# A nanobody against a crAss001_48 related protein

The target is a crAss001_48 related protein from Aeromonas salmonicida, possibly one domain of it: MSDQHIERMRKEHAELCDRLSKLNAFITTDTFGNLAIDEQNRMKRQLVAMREYADMLEARLAAVEEFRAA

The starting nanobody is: QVQLVESGGGLVQAGGSLRLSCAASGFTIEFYAMYWYRQAPGKEREWVAAISGSGRITRYADSVKGRFTISRDNAKNTVYLQMNSLKPEDTAVYYCNVRRLDPSGQYGDYWGQGTQVTVSA

Modelled complex:
């Protein structure tokens, strides 16, 4: 796996973590609470899906770091 | 500002145990993977362990599998490395690491200053 590919994946992961943090923060706002309940539920489900995607990117990055350490 | 502070290192006999802590400040670790690295004298820094933001994904270098356990406590904003069955070869300075975007949108690594672990025969 190339160094350039690894750096793109690390950047994608960092960007996803930032989006997760922002979405989680938004869910705590009055603006979120004023959204239609179905939209609130969809956004909460979106957070769950994004968390899972972030987990898989973290697993892939950890695997790359394990390979380099060997 | 982002800061990582390692603690818990020391001198221990071979076969012993130590628990390292990495206290983070300036950000909340909840959504970020956290990493342990180590560097022995005269050697390159090497990866030791990783834990995902959720805590569900953990990975270890082959040299420490079965002996070391990474964990996190998001309420304390702290990551741990439980080191069991220590060997002289584990002697190193241990570093905590996170990779994240800075306020300007630039991607970077953040490191602690490290904690010394010395394992005597």
């Amino acid at each position: 796996m190339s160094d350039q590919h690894i750096e793109r994946m690390r950047k994608e992961h960092a960007e996803l973590c930032d989006r997760l943090s922002k979405l989680n923060a938004f869910i705590t706002t009055d603006t979120f609470g004023n959204l239609a309940i179905d939209e609130q539920n969809r956004m909460k489900r979106q957070l769950v899906a994004m968390r899972e995607y972030a987990d898989m990117l973290e697993a892939r990055l950890a695997a790359v770091e394990e390979f380099r350490a060997a | 500002q982002v800061q990582l502070v390692e603690s818990g290192g020391g001198l221990v006999q071979a076969g012993g145990s130590l628990r390292l802590s990495c206290a983070a400040s300036g950000f909340t670790i909840e959504f970020y993977a956290m990493y342990w690295y180590r560097q022995a004298p005269g050697k390159e820094r090497e990866w030791v362990a990783a834990i995902s933001g959720s805590g569900r994904i953990t990975r270890y270098a082959d040299s420490v599998k079965g002996r070391f356990t990474i964990s996190r406590d998001n309420a304390k904003n702290t990551v741990y490395l439980q080191m069991n069955s220590l060997k002289p070869e584990d002697t190193a300075v241990y570093y905590c690491n996170v990779r994240r975007l800075d306020p300007s949108g630039q991607y970077g690594d953040y490191w602690g200053q490290g904690t010394q672990v010395t394992v005597s025969a």

The site spans two helical stretches of the target. One, from E7 to N24, mixes charges with small and nonpolar side chains and meets the binder's CDR1 and CDR3. The other, from R51 to A69, is largely acidic and mainly faces CDR2 and the framework. Numbering runs sequentially along each chain, without an antibody scheme.

All structures and binding effects here are a model's predictions, not measurements. Each mutant is made from the baseline, the best design so far, and compared with it.

## CDR1 and the base of CDR3

E30G removes a CDR1 glutamate that forms a salt bridge with target R51. The mutant is predicted to underperform the baseline, and it has no reliable pose. Losing the charge pair may be responsible, though glycine could also loosen the loop.

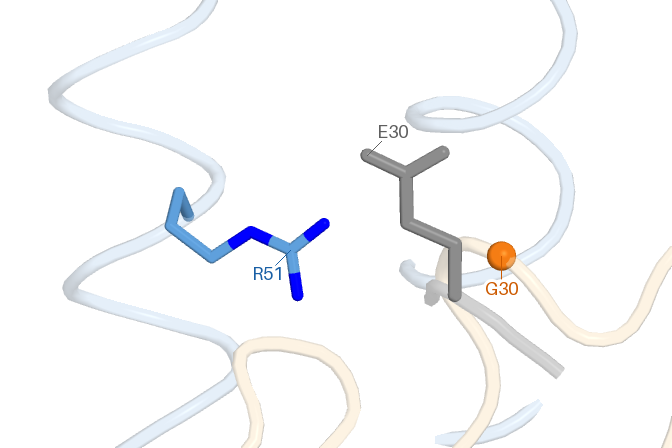
E30G beside target R51, with the old side chain in gray, the new in orange and target residues in blue. Each close-up shows one of several predicted models, with close polar atoms joined by dashes; the discussion ignores those that don't recur across predictions.

R99K changes a CDR3 arginine that pairs with target E7 and lies against target R10, despite their like charges. In the model, this binder performs like the baseline, which stays. The lysine only grazes target A14 and E65. Binder D109 loses its salt bridge to target R10 and binder Y107 its packing on target K11, while binder Y32 gains target D18. Arginine's particular contacts here seem dispensable.

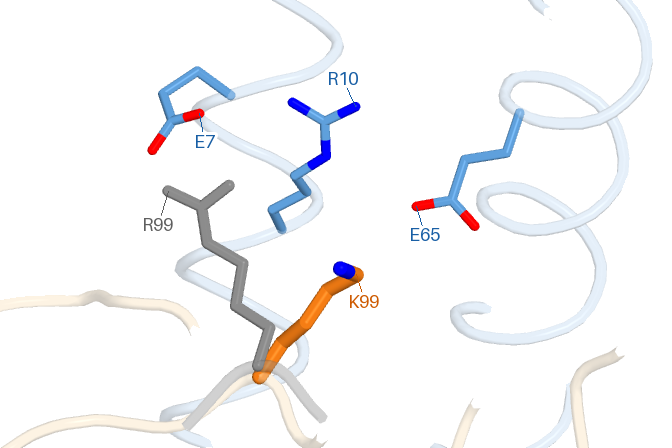
R99K with target E7, R10 and E65.

Y32K, Y35W and R100H come together. Binder Y32 rests on target C17, Y35 brushes target L61 and E65, and R100 brushes target A14. With these in place, predicted binding falls, and the pose becomes uncertain. Lysine may cover the cysteine poorly, or tryptophan may crowd the helix, but the effects cannot be separated.

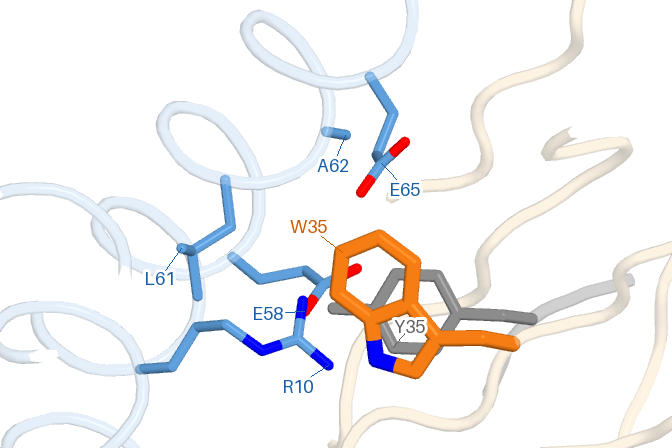
Y35W with target R10, E58, L61, A62 and E65.

F31L replaces a CDR1 ring that lies across target L20, S21, N24 and R51. The modelled complex forms less readily, with no dependable pose. Leucine is still hydrophobic, so the likely loss is the broad, flat surface that lets phenylalanine reach both helical stretches.

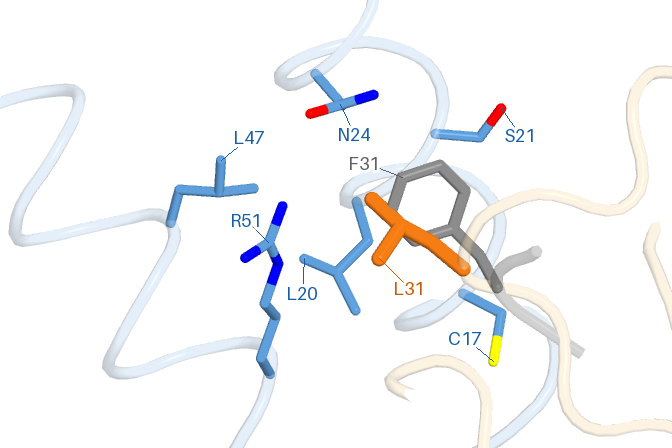
F31L with target C17, L20, S21, N24, L47 and R51.

## CDR2 and the acidic helix

Y32K and S54D alter the binder tyrosine on target C17 and the CDR2 serine that hydrogen-bonds to target D55. The pair is predicted to fall far short of the baseline, and the model cannot place it with confidence. Aspartate would face another carboxylate, a plausible source of repulsion, though this mutant alone cannot assign the blame.

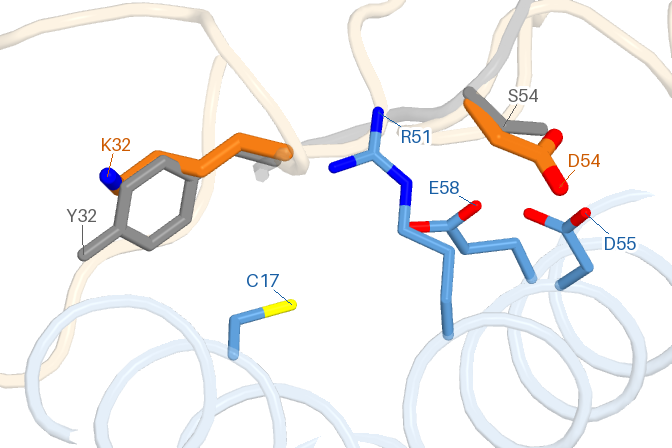
Y32K and S54D laid onto the baseline pose, with target C17, R51, D55 and E58.

S54W exchanges the same serine, and its bond to target D55, for an indole. This binder underperforms the baseline in the prediction and finds no settled pose. A large ring is probably hard to accommodate against the charged side chains here.

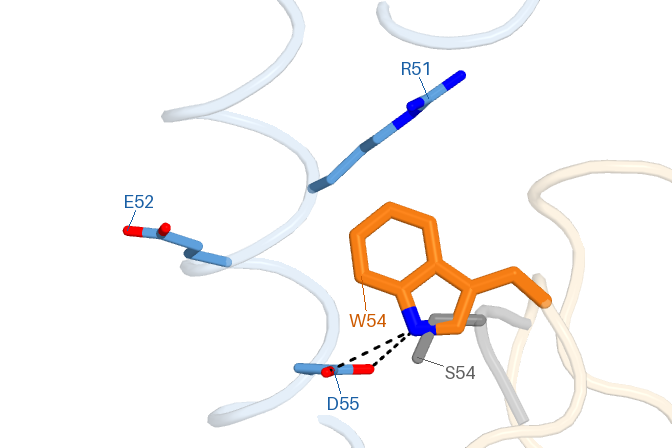
S54W with target R51, E52 and D55.

S54D on its own puts a carboxylate where the hydroxyl meets target D55. Predicted binding falls sharply, again without a trustworthy pose. The aspartate is therefore enough to produce a large loss without Y32K, most likely through repulsion from the target's acids.

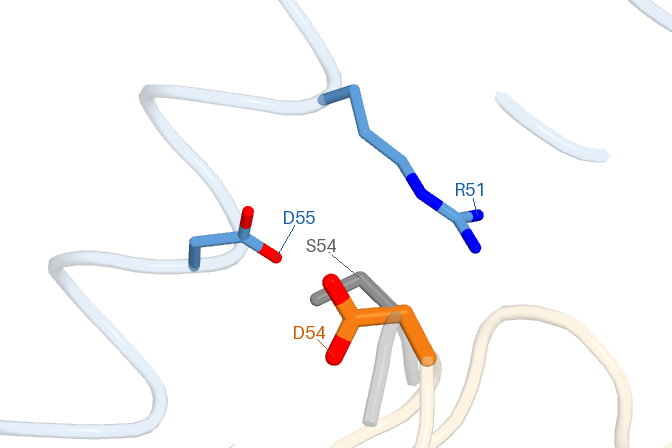
S54D with target R51 and D55.

T58I changes a CDR2 threonine with no steady target contact. The complex is predicted to form more readily, and this mutant becomes the baseline. Isoleucine makes no steady contact either, but binder R99 gains a salt bridge to target E65. The effect looks indirect, perhaps through the strand carrying CDR2, since isoleucine suits β structure.

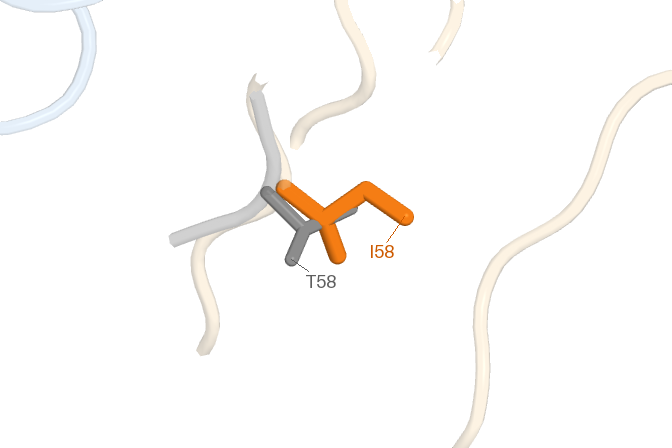
T58I, with no target residue close enough to draw.

S54L puts a nonpolar branch in place of the serine that bonds to target D55 in the starting design. It is predicted to underperform the baseline by a wide margin, and its pose is unresolved. Aromatic, acidic and aliphatic replacements have now all lost ground, suggesting that a small, neutral, polar residue fits best.

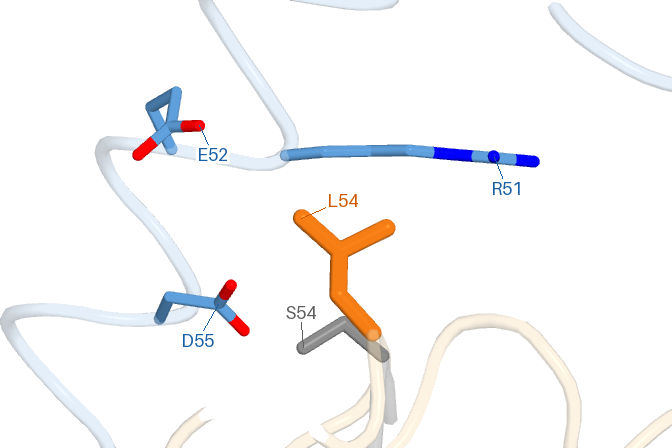
S54L with target R51, E52 and D55.

## Contacts along both helices

R59F and R99E remove two binder arginines. R59 lies on target A62, while R99 lies against target R10 and pairs with target E65. The computed result is far below the baseline, with no credible pose. Glutamate might have complemented target R10, but together the replacements make the binder more negative against an acidic surface, which may outweigh that.

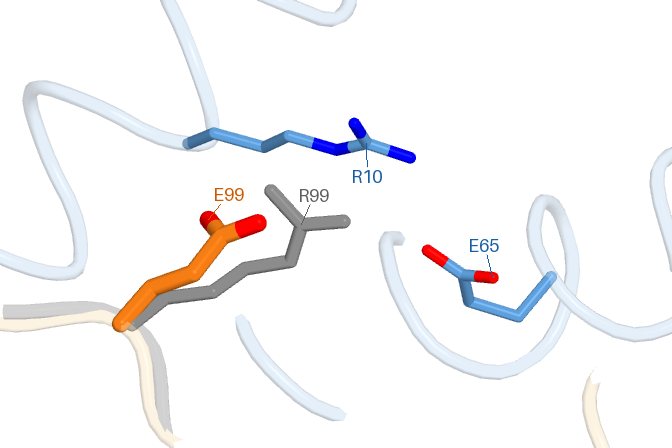
R99E laid onto the baseline pose, with target R10 and E65.

A33E, L101I and Y107F affect three packing residues of the binder: A33 on target E58, L101 on target A14 and E15, and Y107 on target R10, K11 and A14. Predicted binding drops steeply, and no clear pose emerges. A glutamate pressed against target E58 is the obvious suspect, although the altered branching at 101 or the missing hydroxyl at 107 could contribute.

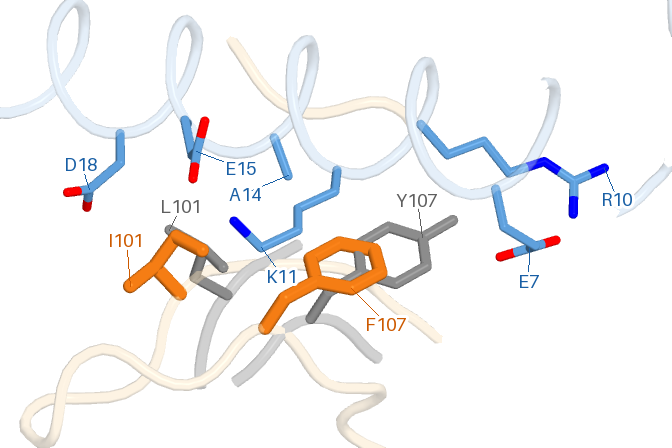
Y107F and L101I with target E7, R10, K11, A14, E15 and D18.

G53A, R99W and D109E are made together. Binder G53 now just brushes target R51, R99 still meets target R10 and E65, and D109 has no steady partner. The modelled complex forms more readily, and all three are carried forward.

Binder W99 lies against target R10, the A53 backbone hydrogen-bonds to target E58, and Y107 gains packing and a hydrogen bond with target E7. Binder E109 has no steady contact. Three interactions disappear: binder F31 with target R51, binder S54 with target D55, and binder R56 with target E52. An indole beside arginine removes a like-charge clash and could allow a cation–π interaction, but no replacement can take sole credit. The serine's hydrogen bond appears expendable, so its small size may be what matters.

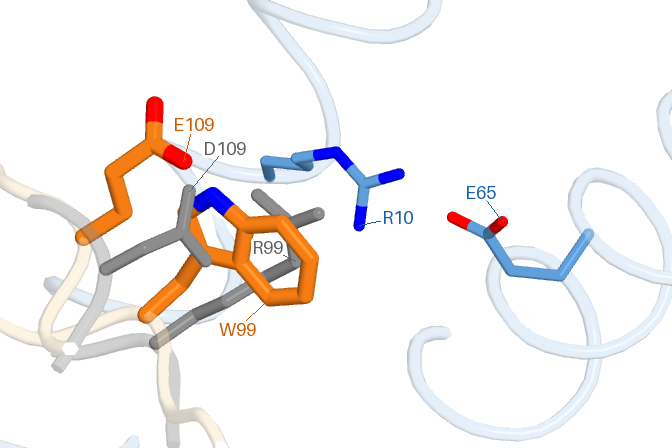
R99W and D109E with target R10 and E65.

S52N enlarges a CDR2 serine that sits against target E58. The mutant is predicted to underperform the baseline badly. Yet asparagine keeps that packing and adds hydrogen bonds to target D55 and E58. The contacts do not explain the loss; possibly the larger amide strains a tight spot.

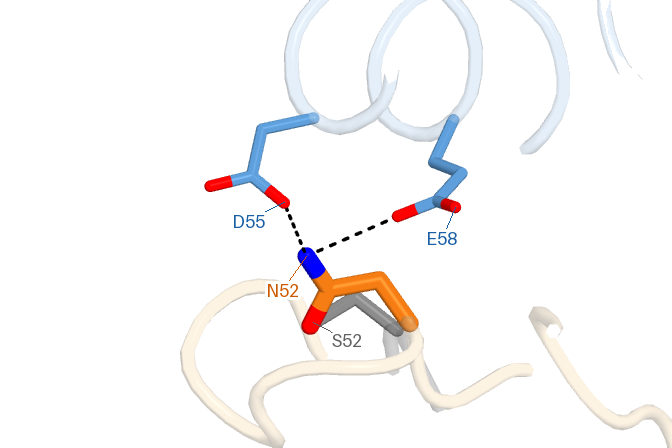
S52N with target D55 and E58.

Y32G, R59L and L101G change three binder contacts at once. Y32 covers target C17, R59 lies on target A62 and E66 and forms a salt bridge with the latter, and L101 covers target A14, E15 and D18. The binder is predicted to do much worse than the baseline, and its placement is uncertain. The glycines strip away packing surface and leucine cannot pair with glutamate, so the damage may well be shared.

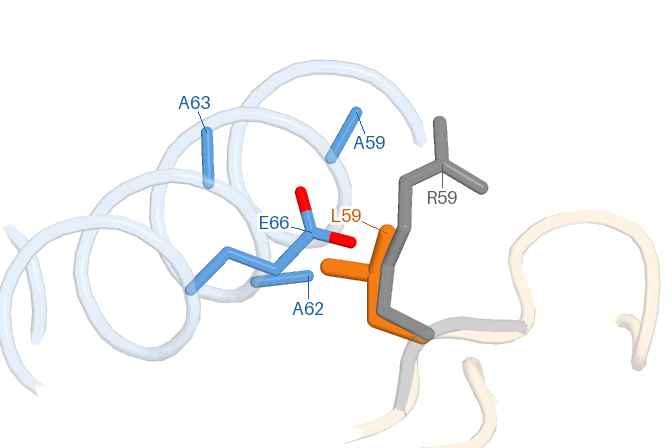
R59L laid onto the baseline pose, with target A59, A62, A63 and E66.

## The margins of CDR2 and CDR3

R100M replaces a CDR3 arginine that only skims target A14. Predicted binding rises, and the mutant becomes the baseline. Methionine skims the same alanine, so the contacts offer no explanation. A neutral chain may simply suit the loop or its surroundings better.

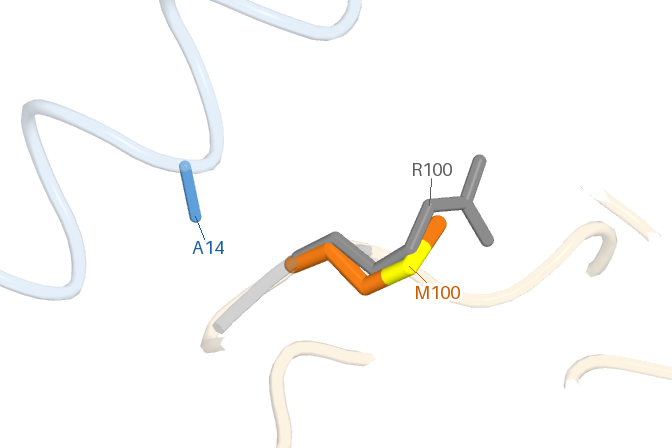
R100M with target A14.

G55S and I57T change a CDR2 glycine with no steady contact and an isoleucine that rests on target A59. The complex is predicted to form more readily, and both are kept. Binder S55 has no steady partner, and T57 still rests on target A59. Binder R56 recovers its salt bridge to target E52, while binder R59 loses some packing on target E66. A small adjustment of the loop could be responsible, through either replacement or both.

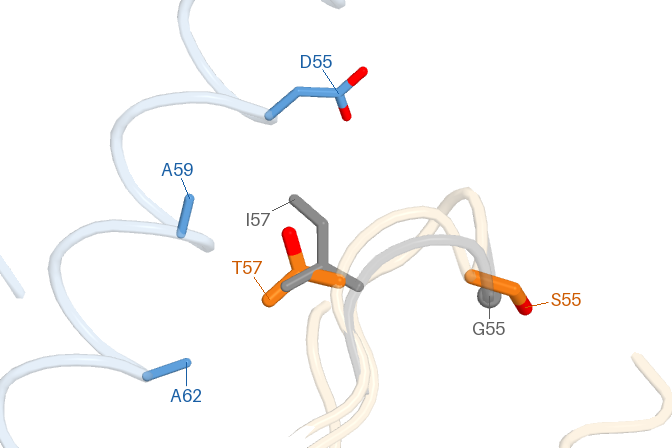
I57T and G55S with target D55, A59 and A62.

Y107N replaces the CDR3 tyrosine that hydrogen-bonds to target E7 and lies across target E7, R10, K11 and A14. In the prediction it underperforms the baseline. Asparagine reaches only target K11. Binder S54 regains its bond to target D55, but binder R59 loses target A62. The short amide probably cannot match the ring's coverage of the helix.

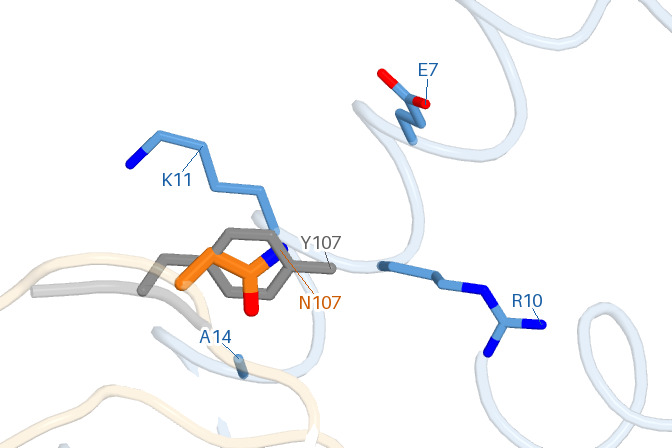
Y107N with target E7, R10, K11 and A14.

## What the target wants

The best design carries G53A, G55S, I57T, T58I, R99W, R100M and D109E. It has a confidently modelled interface and is predicted to bind far better than the starting nanobody: QVQLVESGGGLVQAGGSLRLSCAASGFTIEFYAMYWYRQAPGKEREWVAAISASSRTIRYADSVKGRFTISRDNAKNTVYLQMNSLKPEDTAVYYCNVWMLDPSGQYGEYWGQGTQVTVSA

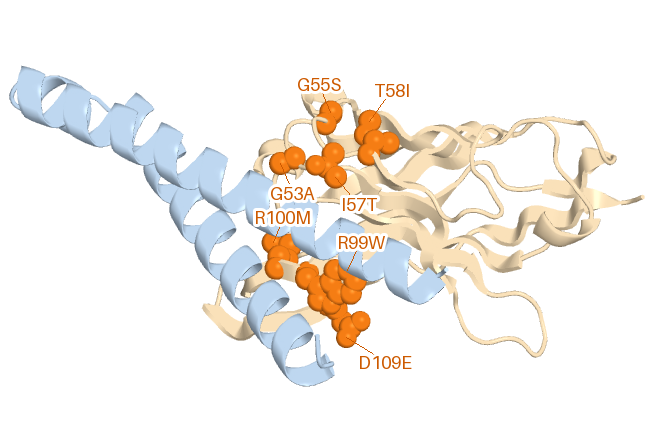
The final complex, with the target pale blue, the binder pale orange and side chains that differ from the start as orange spheres.

Along the target's E7 to N24 stretch, the predictions favor broad aromatic and nonpolar side chains. Binder F31 covers target S21 and N24, and binder Y107 spans target E7 to A14; shrinking either alone lowers predicted binding. Binder Y32 on target C17, W99 on target R10 and L101 on target A14, E15 and D18 complete this face, though the evidence for them comes from combined replacements.

Along the acidic helix, the predictions favor small residues close in and basic ones reaching out. Binder A33, S52 and A53 sit at target E58, and binder T57 at target A59. Binder R56 pairs with target E52 and D55, and binder R59 and K65 with target E66. Binder Y35, Y37 and W47 gather around target E65, with Y37 supplying a hydrogen bond. Away from the main contacts, isoleucine at binder 58 and methionine at 100 are each favored.

The predictions argue against enlarging binder S52 or S54, bringing new acids close to target D55 or E58, and trading binder E30 or the packing residues for glycine. Extra hydrogen bonds alone are a poor guide: this surface seems to care more about side-chain size, charge and coverage.